# Tuning a minibinder against an ASCH domain protein

The target is an ASCH domain-containing protein from Bacillales, or possibly one domain of it. Its site consists mostly of strands and loops, mixing hydrophobic side chains with charged, largely acidic ones.

Target sequence: MKGEMKAITIKQPWATLIAVGEKKLETRSWPVRYRGQIAIHASKTADMSACNSEPIRRVLAKHGYGSPADLPTGAVIAVGELAACYQIQSFSEEKQDVILVHDDEFVHLSAERDALEIGFGDYSEGRYAWEIRGLNKLILPTPCKGKLGLWSWTY

Starting binder, 65 residues: MSEMEIAFIAFLYAARKLKKNPNNEEMKTIKKLSIQELIKLSKKAGSRKYKPDKEFIDDVLKKLD

Predicted structure:
Amino acid sequence: MKGEMKAITIKQPWATLIAVGEKKLETRSWPVRYRGQIAIHASKTADMSACNSEPIRRVLAKHGYGSPADLPTGAVIAVGELAACYQIQSFSEEKQDVILVHDDEFVHLSAERDALEIGFGDYSEGRYAWEIRGLNKLILPTPCKGKLGLWSWTY
Amino acid sequence: MSEMEIAFIAFLYAARKLKKNPNNEEMKTIKKLSIQELIKLSKKAGSRKYKPDKEFIDDVLKKLD
Repeated sequence: MKGEMKAITIKQPWATLIAVGEKKLETRSWPVRYRGQIAIHASKTADMSACNSEPIRRVLAKHGYGSPADLPTGAVIAVGELAACYQIQSFSEEKQDVILVHDDEFVHLSAERDALEIGFGDYSEGRYAWEIRGLNKLILPTPCKGKLGLWSWTY
Repeated sequence: MSEMEIAFIAFLYAARKLKKNPNNEEMKTIKKLSIQELIKLSKKAGSRKYKPDKEFIDDVLKKLD
């Protein structure tokens, strides 16, 4: 009995930040129409500069990840719901606040209130923010090779 | 219409015009001002999300065109 689920490959520490619910928006240069279950695949390659950052290390330690070496790579680590895709409108002179827009709604990320979220992604004008929620972290990461884009994970 | 609705409609109107003609300086200004107003109003309301009635927004934008 095989299952199939959409997956996206994300570098650490961003993949685990999503898996534990600290990072709610994945920023990408391309939009997505798909909504539904999505597997979070941790890339084999990590962003070690970010992994060693004090705000990120402190946040991850709260969730039991005491060092960058504890972060799983090359594996599916969680399943959640891809709930929305917003276009980033952060072209204000201040650039610290971010407006996210989809057809019939907008979302405001405040530099004061949402500083960590803004710091967890690239909010350059015209990029996209994917809202992922309802994360269930796998008890054991499932090793597998990642692919580009939104891909089909057979499990 | 609320201040938030007015600001969001102004943003959407300007964004649509700029998609057709990116060099329209008047629409660039309107877009910038509407974003600034949306940020101001969102901070005043203490809310993160705003989701209006889509049919209402579409109807107003159609009449503005």

Nothing here is measured: the structures are predictions, and every effect on binding is judged from a model's assessment of the interface. All mutations are in the binder, and each candidate is compared with its parent, the best design so far.

## 1. p.Phe8His

Problem: Binder Phe8, in the first helix, rests against target Val101, Asp104, Glu105 and Phe106. What does histidine do here?

Solution: The mutation is expected to hurt, and the model cannot place the binder reliably. The site probably prefers a more hydrophobic ring.

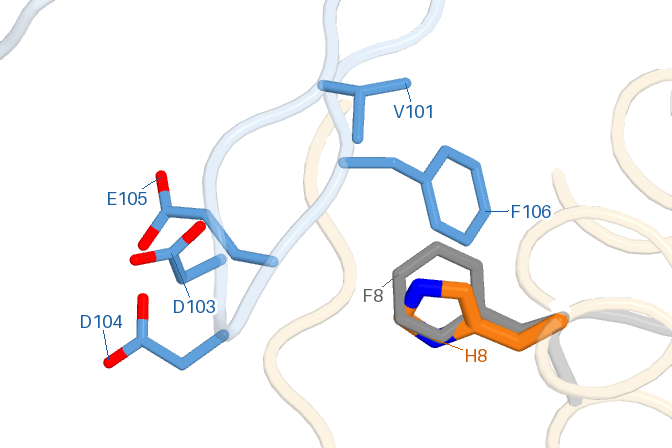
p.Phe8His, with the old side chain gray, the new one orange, and target residues including Val101 and Phe106 blue. Dashes in these pictures mark polar contacts in a single prediction; the text counts only contacts that most of the models share.

## 2. p.Met4Tyr/p.Lys51Arg

Problem: Met4, in the binder's first helix, touches target Phe106, while Lys51, in its strand, meets target Asp104 and Glu105. How do bulkier residues fare?

Solution: This candidate is expected to be a weaker binder. Its placement is uncertain, so contacts cannot explain the result.

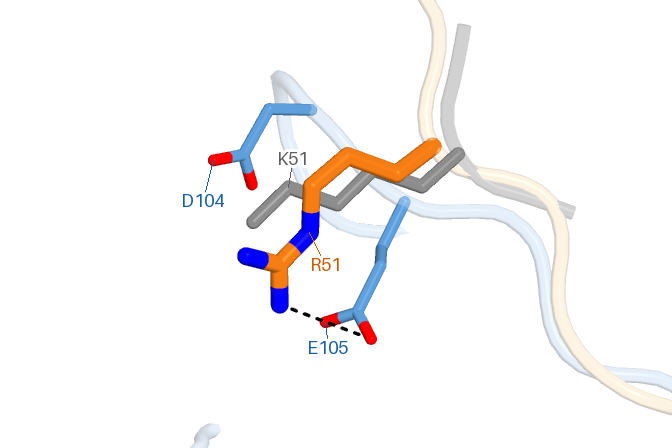
p.Lys51Arg beside target Asp104 and Glu105.

## 3. p.Lys44Glu/p.Arg48Leu

Problem: Lys44, in the binder's second helix, has no lasting target contact. Binder loop residue Arg48 touches target Val107, shares a backbone hydrogen bond with His108 and forms a salt bridge to Asp114. What follows from replacing both?

Solution: The pair is computed to be unfavorable. Leu48 keeps the backbone bond and meets target Arg113, while Glu44 stays unengaged. The lost salt bridge may matter, as may added negative charge facing an acidic site.

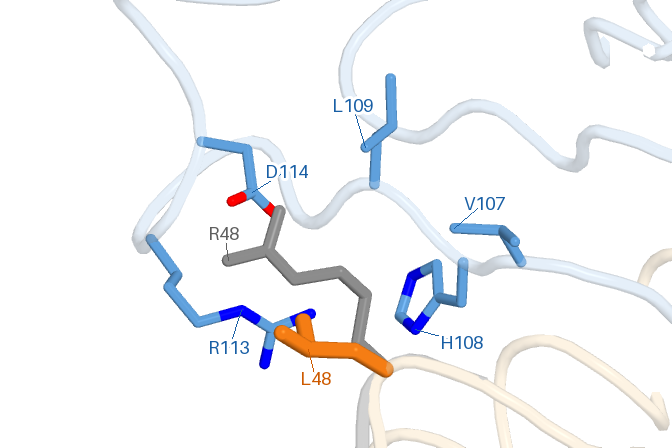
p.Arg48Leu near target His108, Arg113 and Asp114.

## 4. p.Arg48Lys/p.Tyr50Phe

Problem: Binder Arg48 pairs with target Asp114. Tyr50, in the binder's strand, lies against target Phe106 and hydrogen-bonds to it backbone to backbone. Do these conservative mutations matter?

Solution: They are expected to help, and this candidate becomes the parent. Those interactions persist, and Lys48 adds contact with target Arg113. Binder Ile35 reaches target Phe91, while binder Ser42 loses its hydrogen bond to target His108. Adjusted packing may be responsible, but neither mutation can be credited alone.

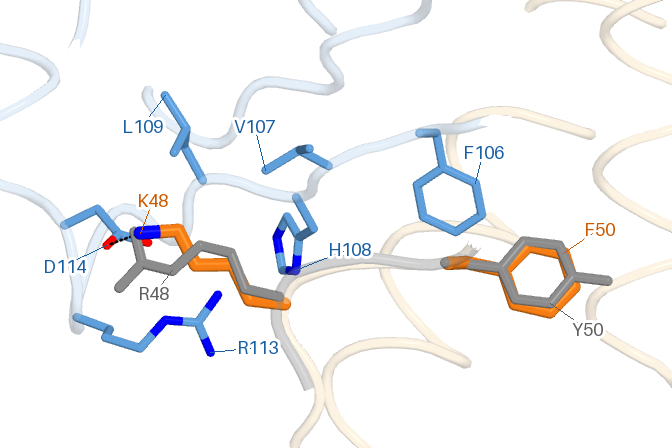
p.Arg48Lys/p.Tyr50Phe with target Phe106, Arg113 and Asp114.

## 5. p.Lys31Gly/p.Lys49Met

Problem: Lys31, in the binder's second helix, hydrogen-bonds to target Gln89 and pairs with Glu125. Binder strand residue Lys49 touches target Val107. What happens when both become neutral?

Solution: By the model, the candidate is far less likely to bind, and it has no dependable bound arrangement. Glycine cannot make Lys31's polar contacts and may loosen the helix; losing the charge at 49 could also contribute.

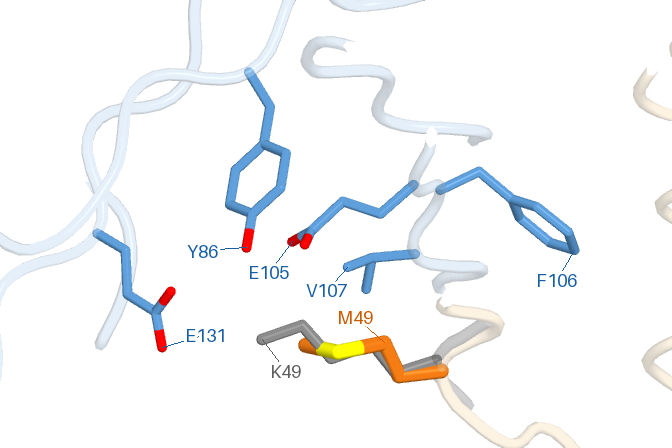
p.Lys49Met near target Tyr86, Val107 and Glu131.

## 6. p.Phe8Lys/p.Gln36His

Problem: Binder Phe8 covers the target patch around Val101 and Phe106, and Gln36, in the binder's second helix, touches target Phe91. How do lysine and histidine compare?

Solution: Together they are computed to be strongly unfavorable, leaving the binding mode unresolved. Burying a charge against hydrophobic residues is a plausible cost, though His36's share is unknown.

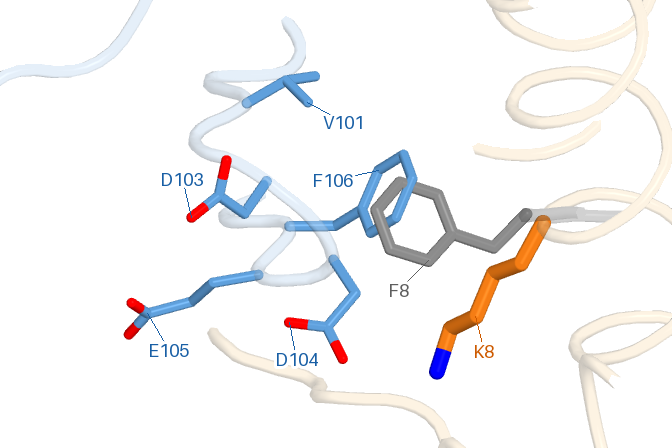
p.Phe8Lys beside target Val101, Asp104 and Phe106.

## 7. p.Phe8Leu/p.Ile39Lys

Problem: Binder Phe8 sits against target Val101 and Phe106, while Ile39, in the binder's second helix, contacts target Phe91, Asp97 and Ile99. What do leucine and lysine bring?

Solution: A much weaker binder is expected, and the model settles on no trustworthy placement. Leucine may fill the ring's space poorly, and lysine may be ill suited to target Ile99.

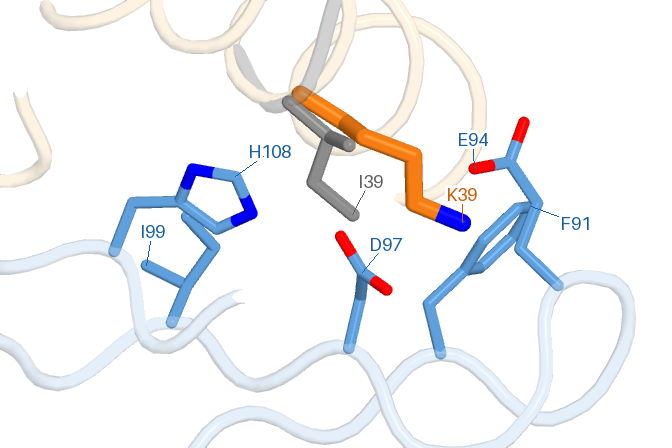
p.Ile39Lys, overlaid on the parent's pose, with target Phe91, Asp97 and Ile99.

## 8. p.Phe8Tyr/p.Lys48Arg

Problem: Binder Phe8 contacts target Val101 and Asp104 through Phe106. Binder Lys48 touches target Val107 and Arg113 and bonds with His108 and Asp114. How do their close relatives fare?

Solution: The mutations are expected to hurt. Tyr8 keeps target Phe106 and hydrogen-bonds to the Asp103 backbone, but gives up its other contacts. Arg48 loses the salt bridge and approaches the like charge of target Arg113. Either change could outweigh binder Ser42's regained bond to target His108.

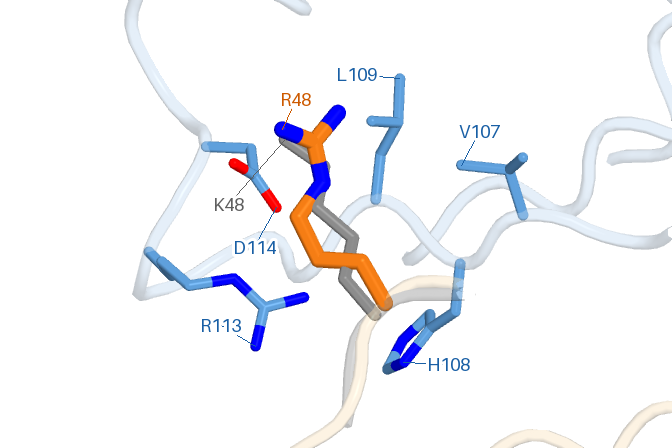
p.Lys48Arg beside target His108, Arg113 and Asp114.

## 9. p.Gln36Met/p.Lys48Trp

Problem: Binder Gln36 touches target Phe91, and binder Lys48 pairs with target Asp114. What if both turn hydrophobic?

Solution: Binding becomes less likely, by the model. Met36 still meets target Phe91, and Trp48 lies against target Val107 and Leu109 with its backbone bond intact. That packing apparently does not repay the lost salt bridge, although Met36 may contribute.

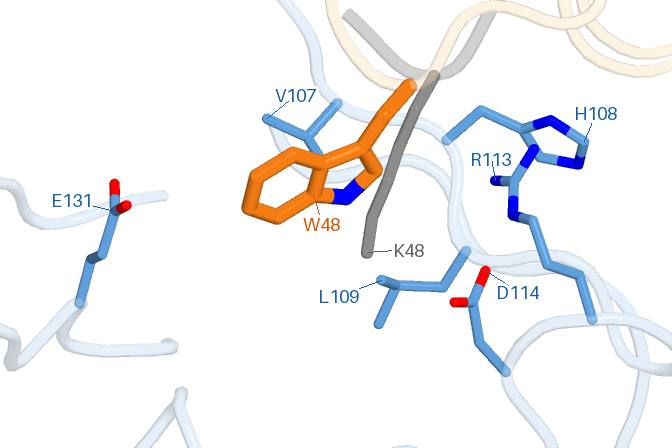
p.Lys48Trp among target Val107, Leu109 and Asp114.

## 10. p.Phe11Ala/p.Lys48Gln

Problem: Phe11, in the binder's first helix, leans on target Gln89 and Val101, while binder Lys48 bridges to target Asp114. What do alanine and glutamine do?

Solution: They are expected to hurt greatly. Ala11 makes no persistent contact, and Gln48 holds target Val107 and His108 without the salt bridge. Lost hydrophobic coverage and lost charge pairing probably add up.

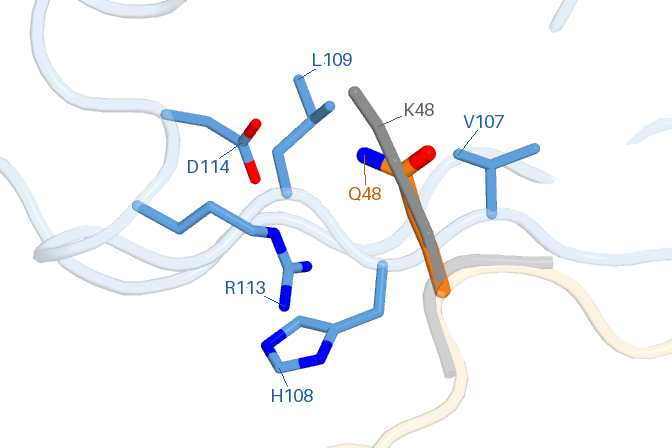
p.Lys48Gln with target Val107, His108 and Asp114.

## 11. p.Leu38Met/p.Lys49Arg

Problem: Leu38, in the binder's second helix, touches target Phe106, and binder Lys49 touches target Val107. How do methionine and arginine compare?

Solution: This candidate is expected to be a much stronger binder and becomes the parent. Met38 additionally reaches target Ile99. Arg49 adds a hydrogen bond to target Tyr86 and a salt bridge to Glu131, despite nearby Arg133. Arginine's long reach and broad charged tip probably suit this cluster, though Met38 may share the credit.

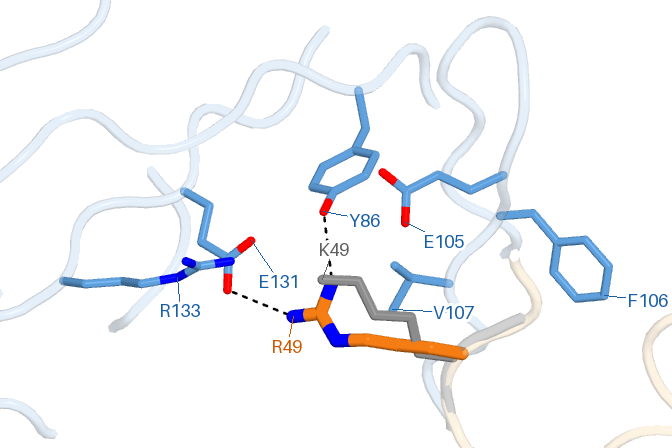
p.Lys49Arg near target Tyr86, Glu131 and Arg133.

## 12. p.Arg49Met

Problem: Binder Arg49 engages target Tyr86, Val107 and Glu131, but lies near positively charged Arg133. What does a neutral side chain change?

Solution: The mutation is computed to be highly unfavorable. Met49 only grazes the target, and a new salt bridge from binder Lys51 to target Glu105 does not compensate. This single mutation suggests that arginine's polar contacts far outweigh any repulsion.

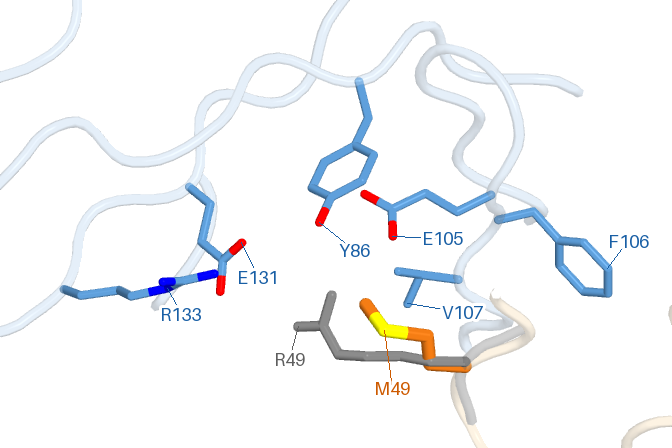
p.Arg49Met near target Tyr86, Val107 and Glu131.

## 13. p.Pro52Phe

Problem: Pro52, in the loop after the binder's strand, lightly brushes target Asp104 and Glu105. How does phenylalanine fare?

Solution: It is computed to be favorable and is carried forward. Phe52 contacts target Phe106 and forms a backbone hydrogen bond with Asp104. Unlike proline, it has a backbone NH, which may extend the strand pairing. Elsewhere in the binder, Ser42 bonds to target His108 again, while Met38 and Lys48 lose some packing.

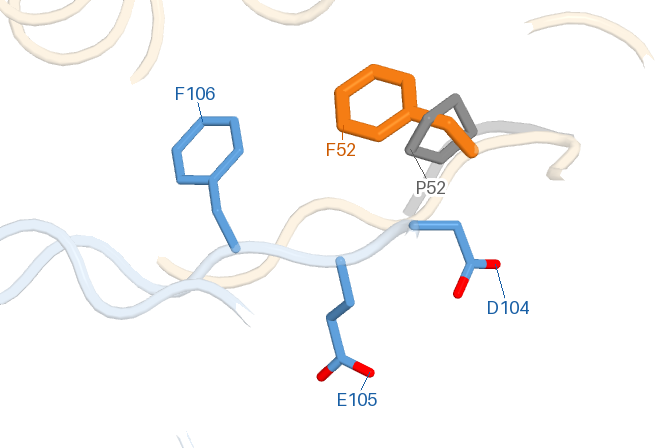
p.Pro52Phe beside target Asp104, Glu105 and Phe106.

## 14. p.Ile39Leu

Problem: Binder Ile39 now rests on target Asp97, Ile99 and His108. Does its isomer behave differently?

Solution: The model makes this candidate less likely to bind. Leu39 keeps those neighbors and adds target Phe91, which binder Gln36 no longer touches. Side-chain shape may matter, but the contacts offer no clear explanation.

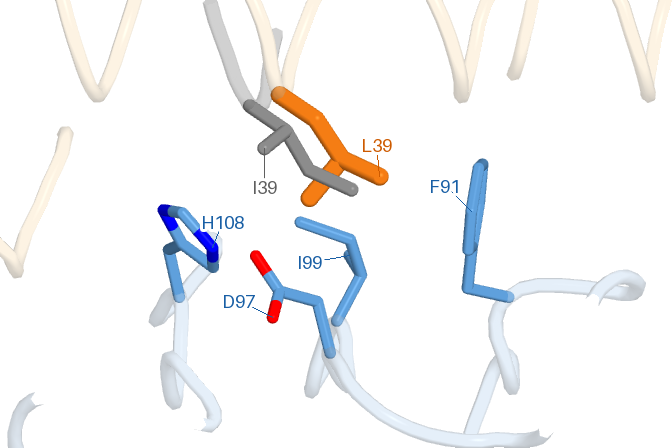
p.Ile39Leu among target Phe91, Asp97, Ile99 and His108.

## 15. p.Lys48Arg/p.Phe50His

Problem: Binder Lys48 bonds with target His108 and Asp114, close to Arg113. Binder Phe50 meets target Phe106 through packing and a backbone bond. What do arginine and histidine change?

Solution: The pair is computed to be about neutral, so the parent stays. Both positions keep those interactions, Arg48 adds target Val107, and binder Lys32 pairs with target Glu93. Arginine seems acceptable at 48 when the salt bridge survives.

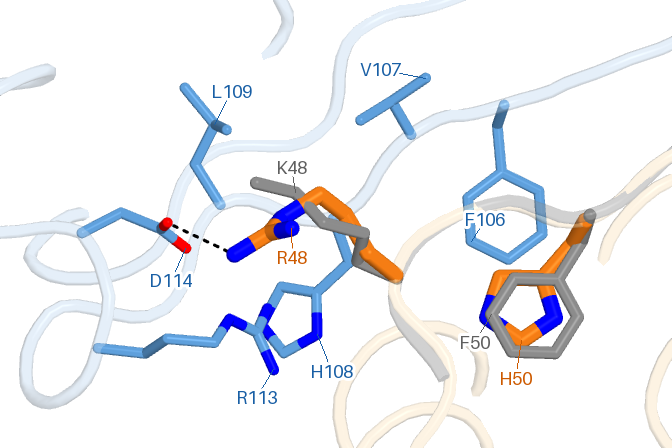
p.Lys48Arg/p.Phe50His with target Phe106, His108 and Asp114.

## 16. p.Lys32Phe/p.Phe50Val

Problem: Lys32, in the binder's second helix, touches target Phe91, and binder Phe50 lies along target Phe106. What comes of adding one ring and removing another?

Solution: Binding is expected to be essentially unchanged, and the parent is retained. Both positions keep their partners. Binder Ile35 gains target Gln89 and Ile99, while binder Ser42 loses its hydrogen bond. Val50 preserves the backbone bond, which may matter more than a ring there.

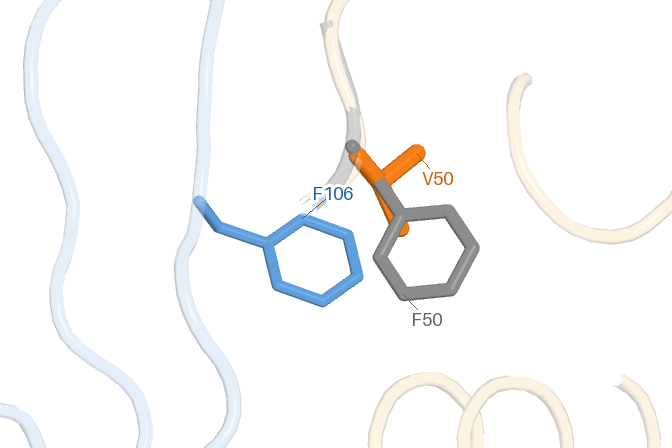
p.Phe50Val beside target Phe106.

## What this target wants

The best design is candidate 13, which carries p.Leu38Met/p.Arg48Lys/p.Lys49Arg/p.Tyr50Phe/p.Pro52Phe and is expected to be a far stronger binder than the start.

Final sequence: MSEMEIAFIAFLYAARKLKKNPNNEEMKTIKKLSIQEMIKLSKKAGSKRFKFDKEFIDDVLKKLD

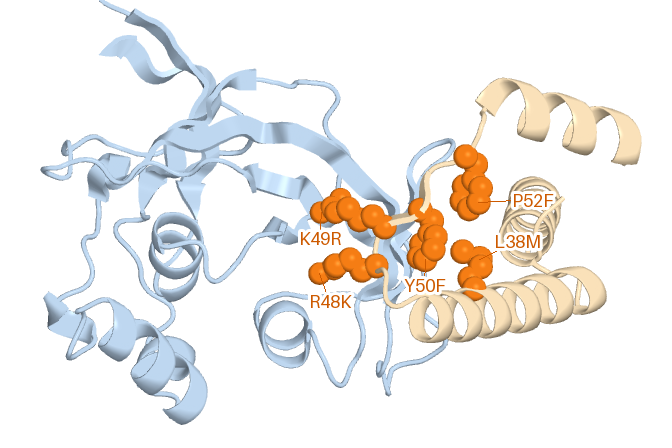
The final complex, with the target pale blue, the binder pale orange and side chains that differ from the start as orange spheres.

The predictions favor a binder whose backbone at positions 48, 50 and 52 pairs with target His108, Phe106 and Asp104. Along this stretch they prefer a positive residue at 48 that reaches target Asp114, arginine at 49 for target Tyr86 and Glu131, and phenylalanine over proline at 52. Position 50 appears tolerant.

From the binder's helices, they favor hydrophobic cover: Phe8 and Phe11 on target Val101, Met4 and Met38 on target Phe106, and Ile39 on target Ile99. Binder Lys31 and Lys43 pair with target Glu125 and Asp97, although Lys43 is never varied.

The clearest things to avoid, each isolated by a single mutation, are histidine at 8, leucine at 39 and especially methionine at 49. With less certainty, since the mutations come in pairs, the predictions also disfavor the other replacements tried for binder Phe8, shrinking Phe11, and removing the positive charge at 31 or 48.